# Editing a minibinder against a Castellaniella DUF192 protein

The target is a DUF192 domain-containing protein from Castellaniella, possibly just one domain of it: MRLYCARSFAARLLGLRLWPDWGARPRGLLLPGCRAVHTLGLAQPVDLVFLDAAGRVVRVLPRVDPGRCVLCRRARAVVELPAGYCARRDWRAQVEAAWLGRKIVV

The starting binder is a 73-residue minibinder with three helices: DIEEEKEEFVEELFNINGEPENVEEMIEAAKKLVKFVEKRLEKVKDEPEMRKYLNMVLSIINQDIAEYEALLQ

The site centers on a helical stretch of the target that exposes Phe9, Ala10, Ala11, Leu13, Leu14 and Leu18. Beside it lie the target's Tyr4 and Trp19, and its Arg2, Arg12, Arg17, Arg25 and Arg27 add positive charge. All structures and binding effects here are evaluated by computer rather than measured.

Each candidate edits the best design so far, initially the starting binder, and is compared with it.

## Binder Phe14 and its surroundings

The first candidate combines Phe14Tyr, Pro20Ala and Leu33Gln. The binder's Phe14 rests against target Tyr4, Ala10, Ala11 and Leu18, its Pro20 against target Phe9, and its Leu33 against target Phe9 and Ala10. Together, the edits sharply lower predicted affinity, and no reliable bound arrangement emerges. Adding polar groups to a greasy interface may be the problem, but no single edit can be blamed.

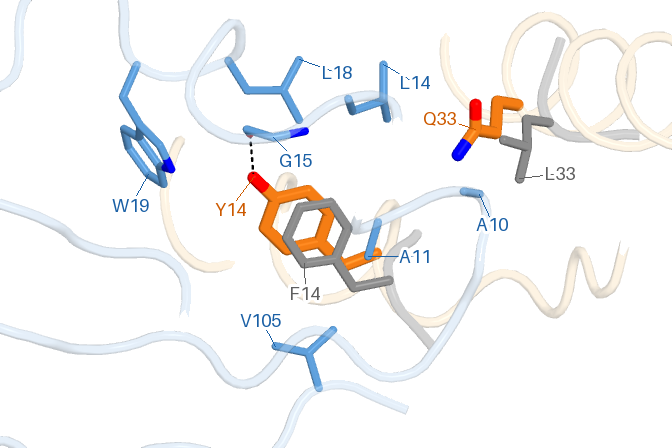
Phe14Tyr and Leu33Gln near target Ala10, Ala11, Leu14 and Leu18, with old side chains gray, new ones orange and target residues blue. Only one of the repeated predictions is pictured each time, with dashes for its possible hydrogen bonds; the discussion ignores those that don't recur across predictions.

Phe14Leu changes the same ring on its own, at a position that also makes a backbone hydrogen bond with target Ser8. The binder is expected to bind about as tightly, and the edit is not kept. Leucine retains that bond and most of the packing, trading target Tyr4 for Ala6 and Trp19. The position apparently does not require an aromatic ring.

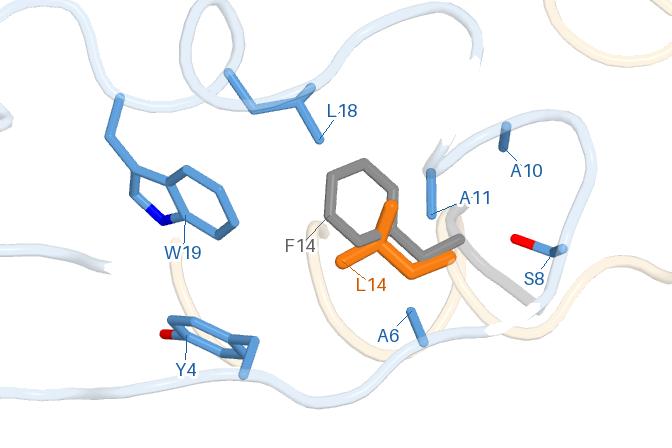
Phe14Leu among target Tyr4, Ala6, Ser8, Ala10, Ala11, Leu18 and Trp19.

Next, Phe14Leu comes with Glu7Val and Glu11Gln. The binder's Glu7 forms salt bridges with target Arg2 and Arg27, and its Glu11 lies against target Tyr4. The modelled association seems to deteriorate. Val7 only grazes target Tyr4, and Gln11 finds no lasting partner. Since Phe14Leu is tolerated alone, the likely cost is the removal of negative charge near the arginines.

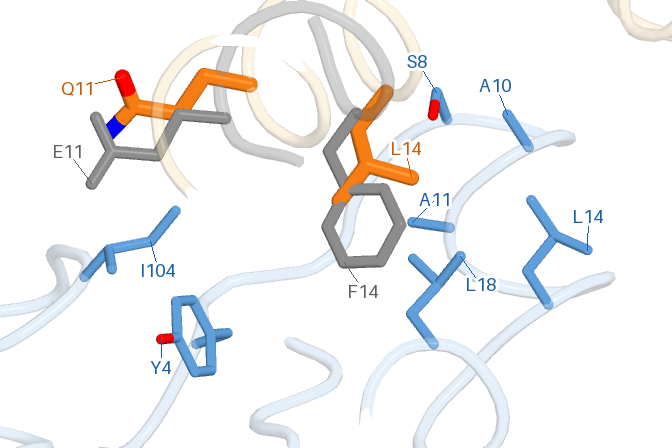
Phe14Leu and Glu11Gln near target Tyr4, Ser8, Ala10, Ala11 and Leu18.

## The target's helical face and its rim

Asp1Gln, Gly18Leu and Ala30Tyr alter a binder residue paired with target Arg25 and two that skim target Phe9. Against the best design so far, predicted affinity falls steeply. Gln1 loses the salt bridge, while the new leucine and tyrosine both press on target Phe9, the tyrosine also reaching target Leu13. The binder's Asp64 and Tyr68 lose hold of that leucine, so the added bulk may displace existing contacts.

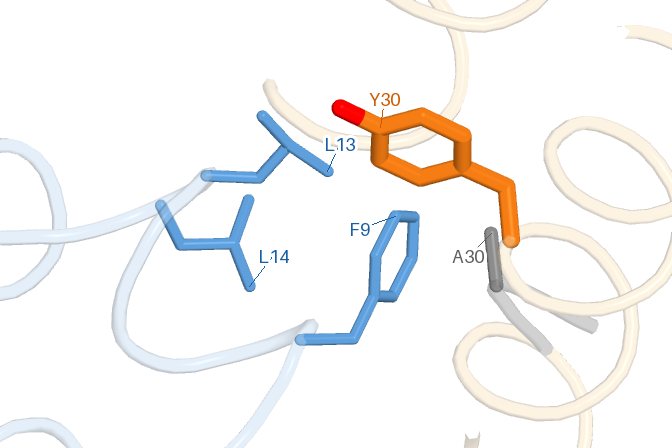
Ala30Tyr beside target Phe9, Leu13 and Leu14.

Another candidate carries Leu13Ile, Gly18Gln and Asp64Ala. The binder's Leu13 touches target Leu14, its Gly18 skims target Phe9, and its Asp64 meets target Leu13 and pairs with target Arg17. Binding is expected to be about as tight, so nothing carries forward. Ile13 still covers target Leu14, and Gln18 settles on target Phe9. The lost salt bridge to Arg17 is perhaps dispensable, or offset by such gains.

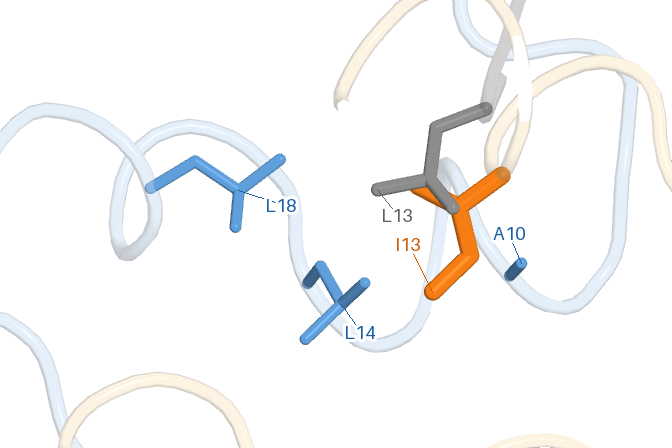
Leu13Ile with target Ala10, Leu14 and Leu18.

Val57Glu, Asp64Arg and Tyr68Gln all fall in the third helix, whose original residues contact target Leu18, Arg17 and Leu13. The predicted association seems to deteriorate badly, leaving no trustworthy placement of the binder. Plausibly, glutamate and glutamine make poor covers for leucines, and the new arginine repels target Arg17.

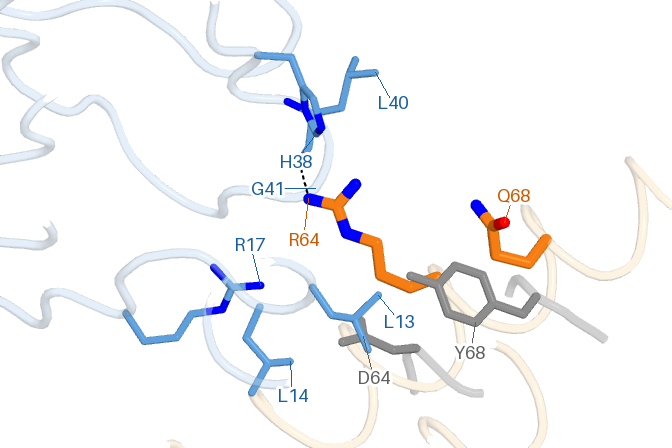
Asp64Arg and Tyr68Gln near target Leu13, Leu14 and Arg17.

Glu3Ile, Leu13Gln and Ala29Gly come next. The binder's Glu3 contacts target Arg25 and Arg27, its Leu13 touches target Leu14, and its Ala29 touches target Phe9. This set greatly lowers predicted affinity, and the bound position is uncertain. Losing a salt bridge, making a nonpolar contact polar and loosening a helix with glycine could each contribute.

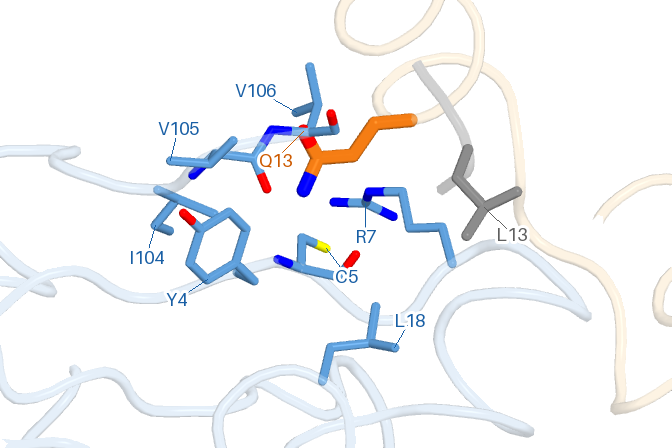
Leu13Gln, with the variant overlaid on the earlier design's pose, near target Tyr4, Cys5, Arg7 and Leu18.

Glu19Ala replaces a binder loop residue that pairs with target Arg12. The binder is expected to bind just about as tightly, and the edit is left behind. Alanine makes no stable contact, which suggests the salt bridge adds little, as is common where water competes for the charges.

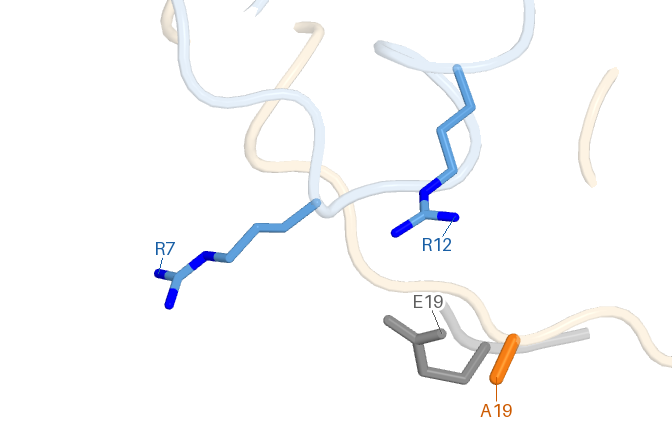
Glu19Ala with target Arg7 and Arg12.

Val57Leu lengthens a side chain resting on target Leu18. The modelled association seems to hold, and the best design so far is unchanged. Despite its size, the leucine only brushes target Leu18, and contacts with target Arg2 and Leu14 slip elsewhere. A longer side chain evidently need not fit more closely.

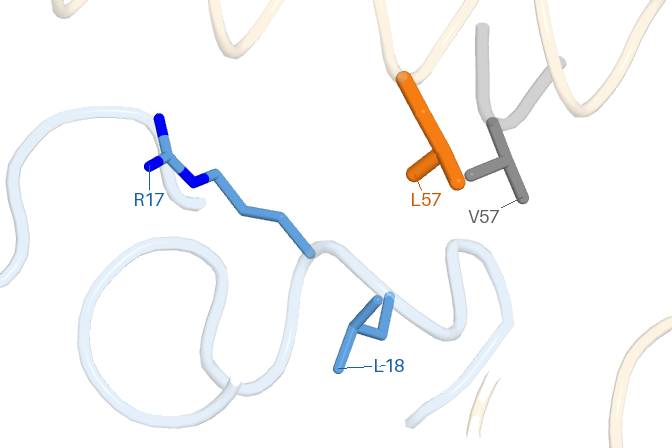
Val57Leu beside target Arg17 and Leu18.

Leu13Ala, Ile16Val and Met26Phe change binder residues that respectively touch target Leu14, graze target Ser8 and lie on target Phe9. Predicted affinity drops far below the baseline. Ala13 no longer reaches target Leu14, and Val16 stays marginal. Phe26 contacts target Phe9 and Leu13, while the binder's Tyr68 loses the latter. A cavity at position 13 or crowding at position 26 could be responsible.

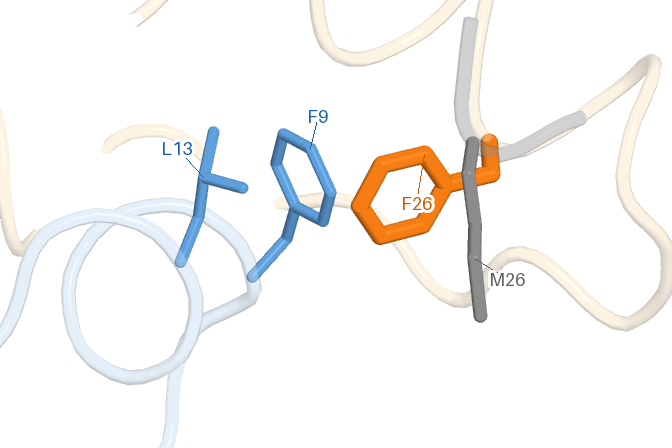
Met26Phe against target Phe9 and Leu13.

## The target's Arg2, Arg25 and Arg27

Glu7Asp shortens the acid that bridges target Arg2 and Arg27 by one carbon. With it, the binder is expected to bind more tightly, and this becomes the best design so far. Asp7 keeps those salt bridges, adds target Arg25 and hydrogen bonds to target Tyr4. The binder's Glu4 now also pairs with target Arg2 and Arg25. The shorter, less flexible side chain probably positions its charge better within the cluster.

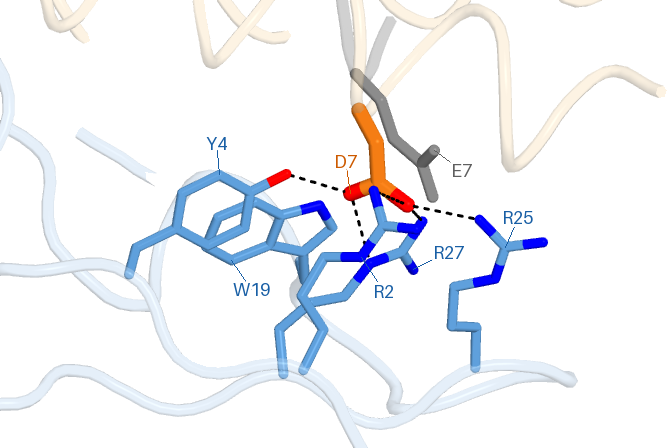
Glu7Asp with target Arg2, Tyr4, Trp19, Arg25 and Arg27.

The next candidate combines Glu3Val, Asp7Glu and Pro20Ala. The binder's Glu3 pairs with target Arg27, its Asp7 engages the arginine cluster, and its Pro20 touches target Phe9. The predicted association seems to deteriorate severely. Val3 merely leans on target Arg25, and Glu7 keeps target Arg27 and Tyr4 but misses the other arginines. Ala20 still touches target Phe9. A thinner charge network is a likely cause, though losing proline's rigidity could also matter.

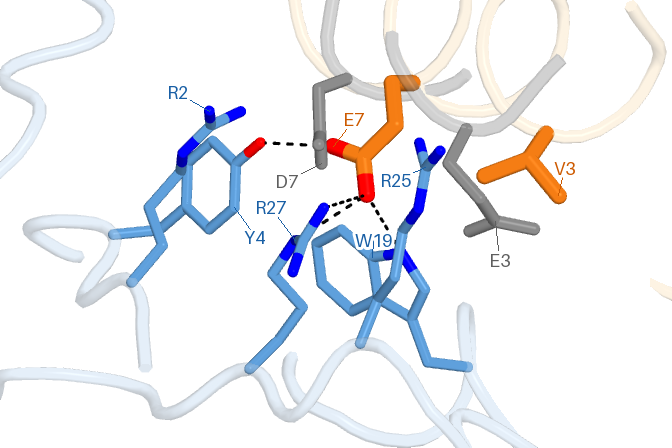
Asp7Glu and Glu3Val near target Arg2, Tyr4, Arg25 and Arg27.

Asp7Gln puts a neutral amide in place of the acid facing those arginines. Relative to the best design so far, it lowers predicted affinity. Gln7 hydrogen bonds to target Arg2 but cannot form salt bridges, and the binder's Glu3 and Glu4 lose their pairings with target Arg27 and Arg25, respectively. Polarity alone appears to be no substitute for a short, charged side chain.

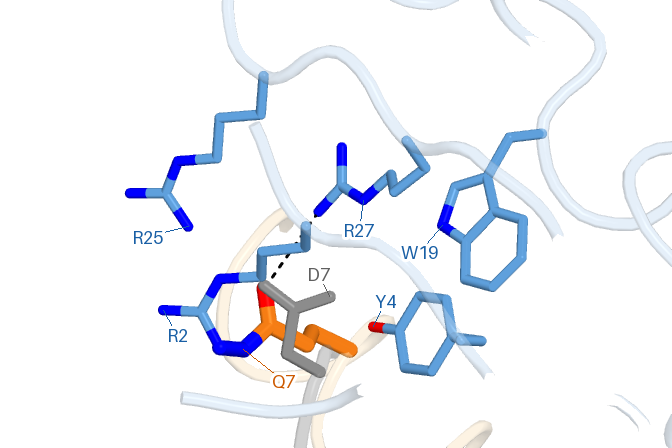
Asp7Gln with target Arg2, Tyr4, Arg25 and Arg27.

## Around the target's Leu18 and Phe9

Asp46Gly, Met56Tyr and Ile60Leu arrive together. The binder's Asp46 has no regular target partner, its Met56 lies on target Leu18 and Pro20, and its Ile60 lies on target Arg17. The binder is expected to bind about as tightly, and the set is not adopted. Tyr56 preserves the packing and hydrogen bonds to the backbone of target Arg17, while Leu60 also reaches target Leu14. These extra contacts bring no clear net gain.

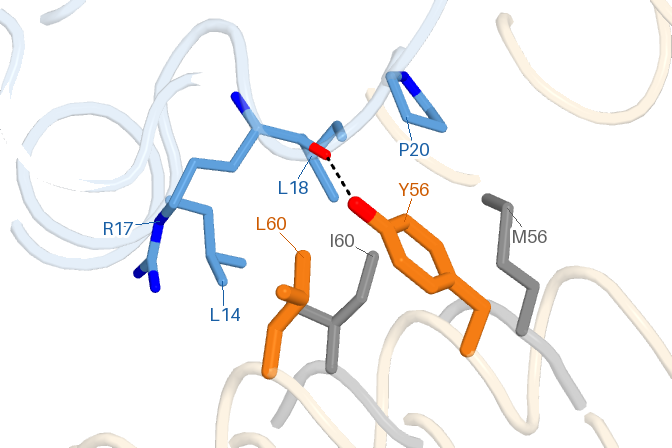
Met56Tyr and Ile60Leu with target Leu14, Arg17, Leu18 and Pro20.

Ala30Thr enlarges a residue in faint contact with target Phe9 and Leu13. The computed association seems to hold, and alanine stays. Threonine's contacts are just as faint, and the binder's Tyr68 loses target Leu13. There appears to be room for a small addition, but little to gain from it.

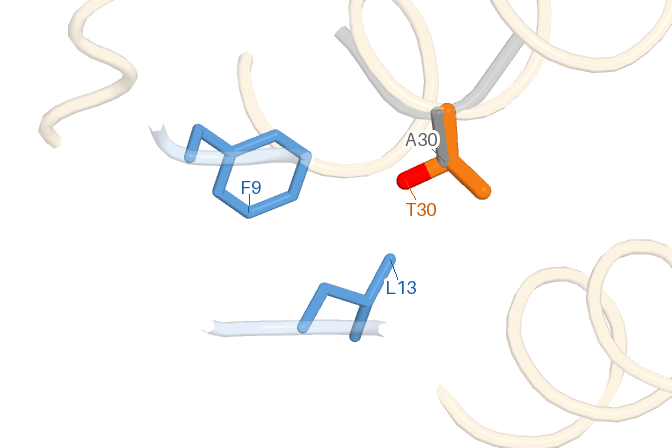
Ala30Thr near target Phe9 and Leu13.

Phe14Gln replaces the ring nestled among target Tyr4, Ala10, Ala11, Leu18 and Trp19. It lowers predicted affinity by a wide margin. Glutamine leaves that pocket for hydrogen bonds to the backbone of target Cys5, Arg7 and Ser8, and the binder's Met56 and Val57 lose target Leu18. Given that leucine is tolerated, the pocket seems to need nonpolar bulk that hydrogen bonds cannot replace.

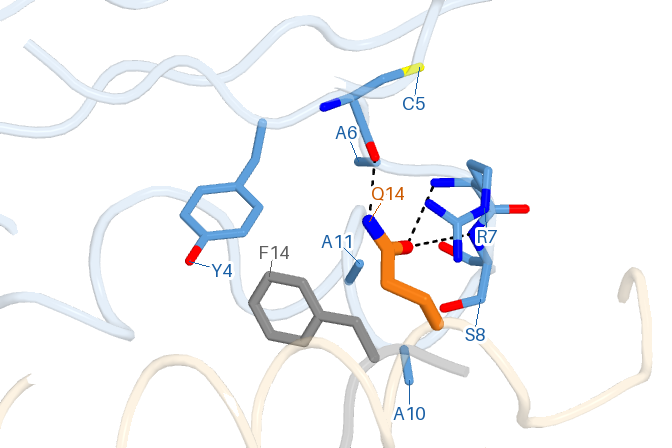
Phe14Gln near target Tyr4, Cys5, Ala6, Arg7, Ser8 and Ala10.

Another candidate joins Ile16Met, Met26Lys and Met56Tyr. The binder's Ile16 now has no persistent target contact, its Met26 touches target Phe9, and its Met56 covers target Leu18 and Pro20. Tighter binding is expected, making this the best design so far. Met16 grazes target Ser8, and Lys26 still lies on target Phe9, presumably through its hydrocarbon stem. Tyr56 again bonds to the backbone of target Arg17, and the binder's Ile60 gains target Leu14. Since Met56Tyr also appears in a candidate with no predicted gain, it cannot take the credit alone.

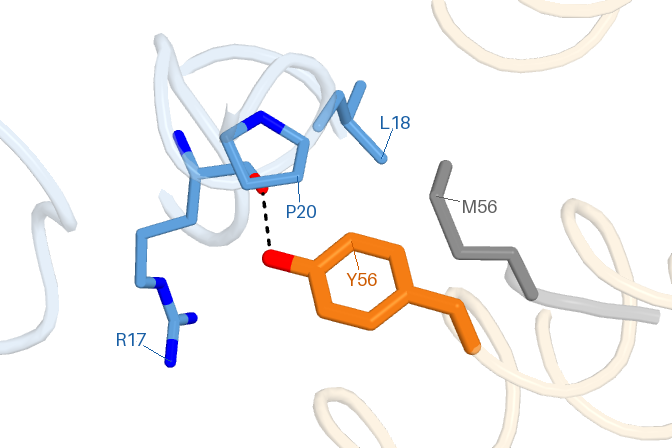
Met56Tyr with target Arg17, Leu18 and Pro20.

Val23Thr changes a second-helix residue that makes no sustained contact with the target. The modelled association seems to hold, and the edit is not retained. Threonine likewise stays clear of the target, which probably explains the indifference.

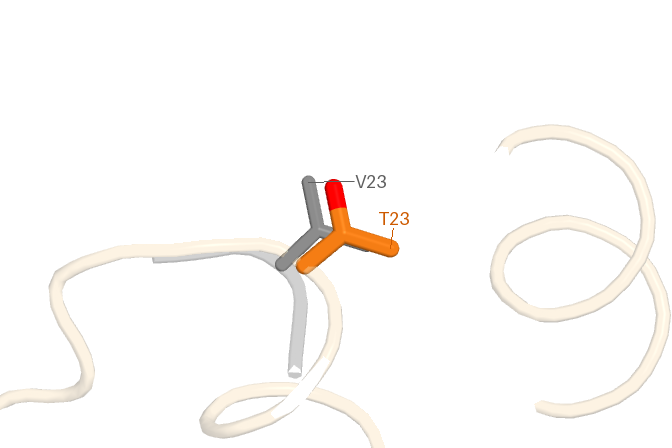
Val23Thr, with no target residue close enough to be drawn.

## What this target wants from a binder

The best design overall carries Glu7Asp, Ile16Met, Met26Lys and Met56Tyr. Its interface is modelled with confidence, and it is predicted to bind far more tightly than the starting binder.

Final sequence: DIEEEKDEFVEELFNMNGEPENVEEKIEAAKKLVKFVEKRLEKVKDEPEMRKYLNYVLSIINQDIAEYEALLQ

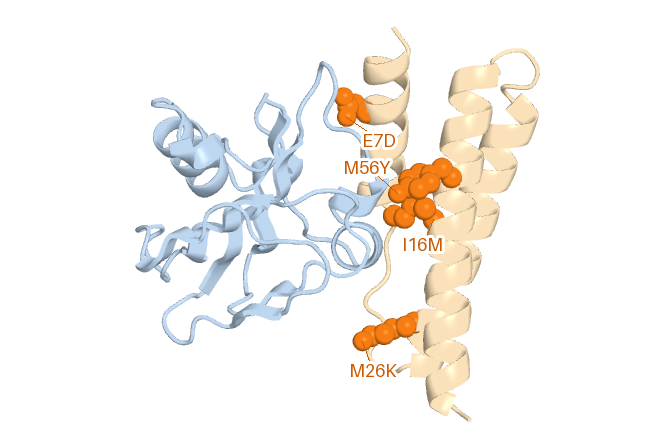
The whole final complex, with the target pale blue, the binder pale orange and side chains that differ from the start as orange spheres.

The predictions favor acids along the binder's first helix, facing target Arg2, Arg25 and Arg27. Aspartate suits position 7 better than glutamate or glutamine, with the binder's Glu3 and Glu4 alongside. The salt bridge to target Arg12 seems optional.

They also favor a large nonpolar residue, phenylalanine or leucine, at binder position 14. With less certainty, they support leucine or isoleucine at position 13 against target Leu14, and valine or leucine at position 57 by target Leu18. Tyrosine fits at position 56, and methionine or lysine at position 26 can lie against target Phe9.

The clearest things to avoid are a neutral residue at binder position 7 and a polar one at position 14. Candidates with several edits also caution against polar or charged groups over the target's leucines, and against bulky rings at binder positions 26 and 30.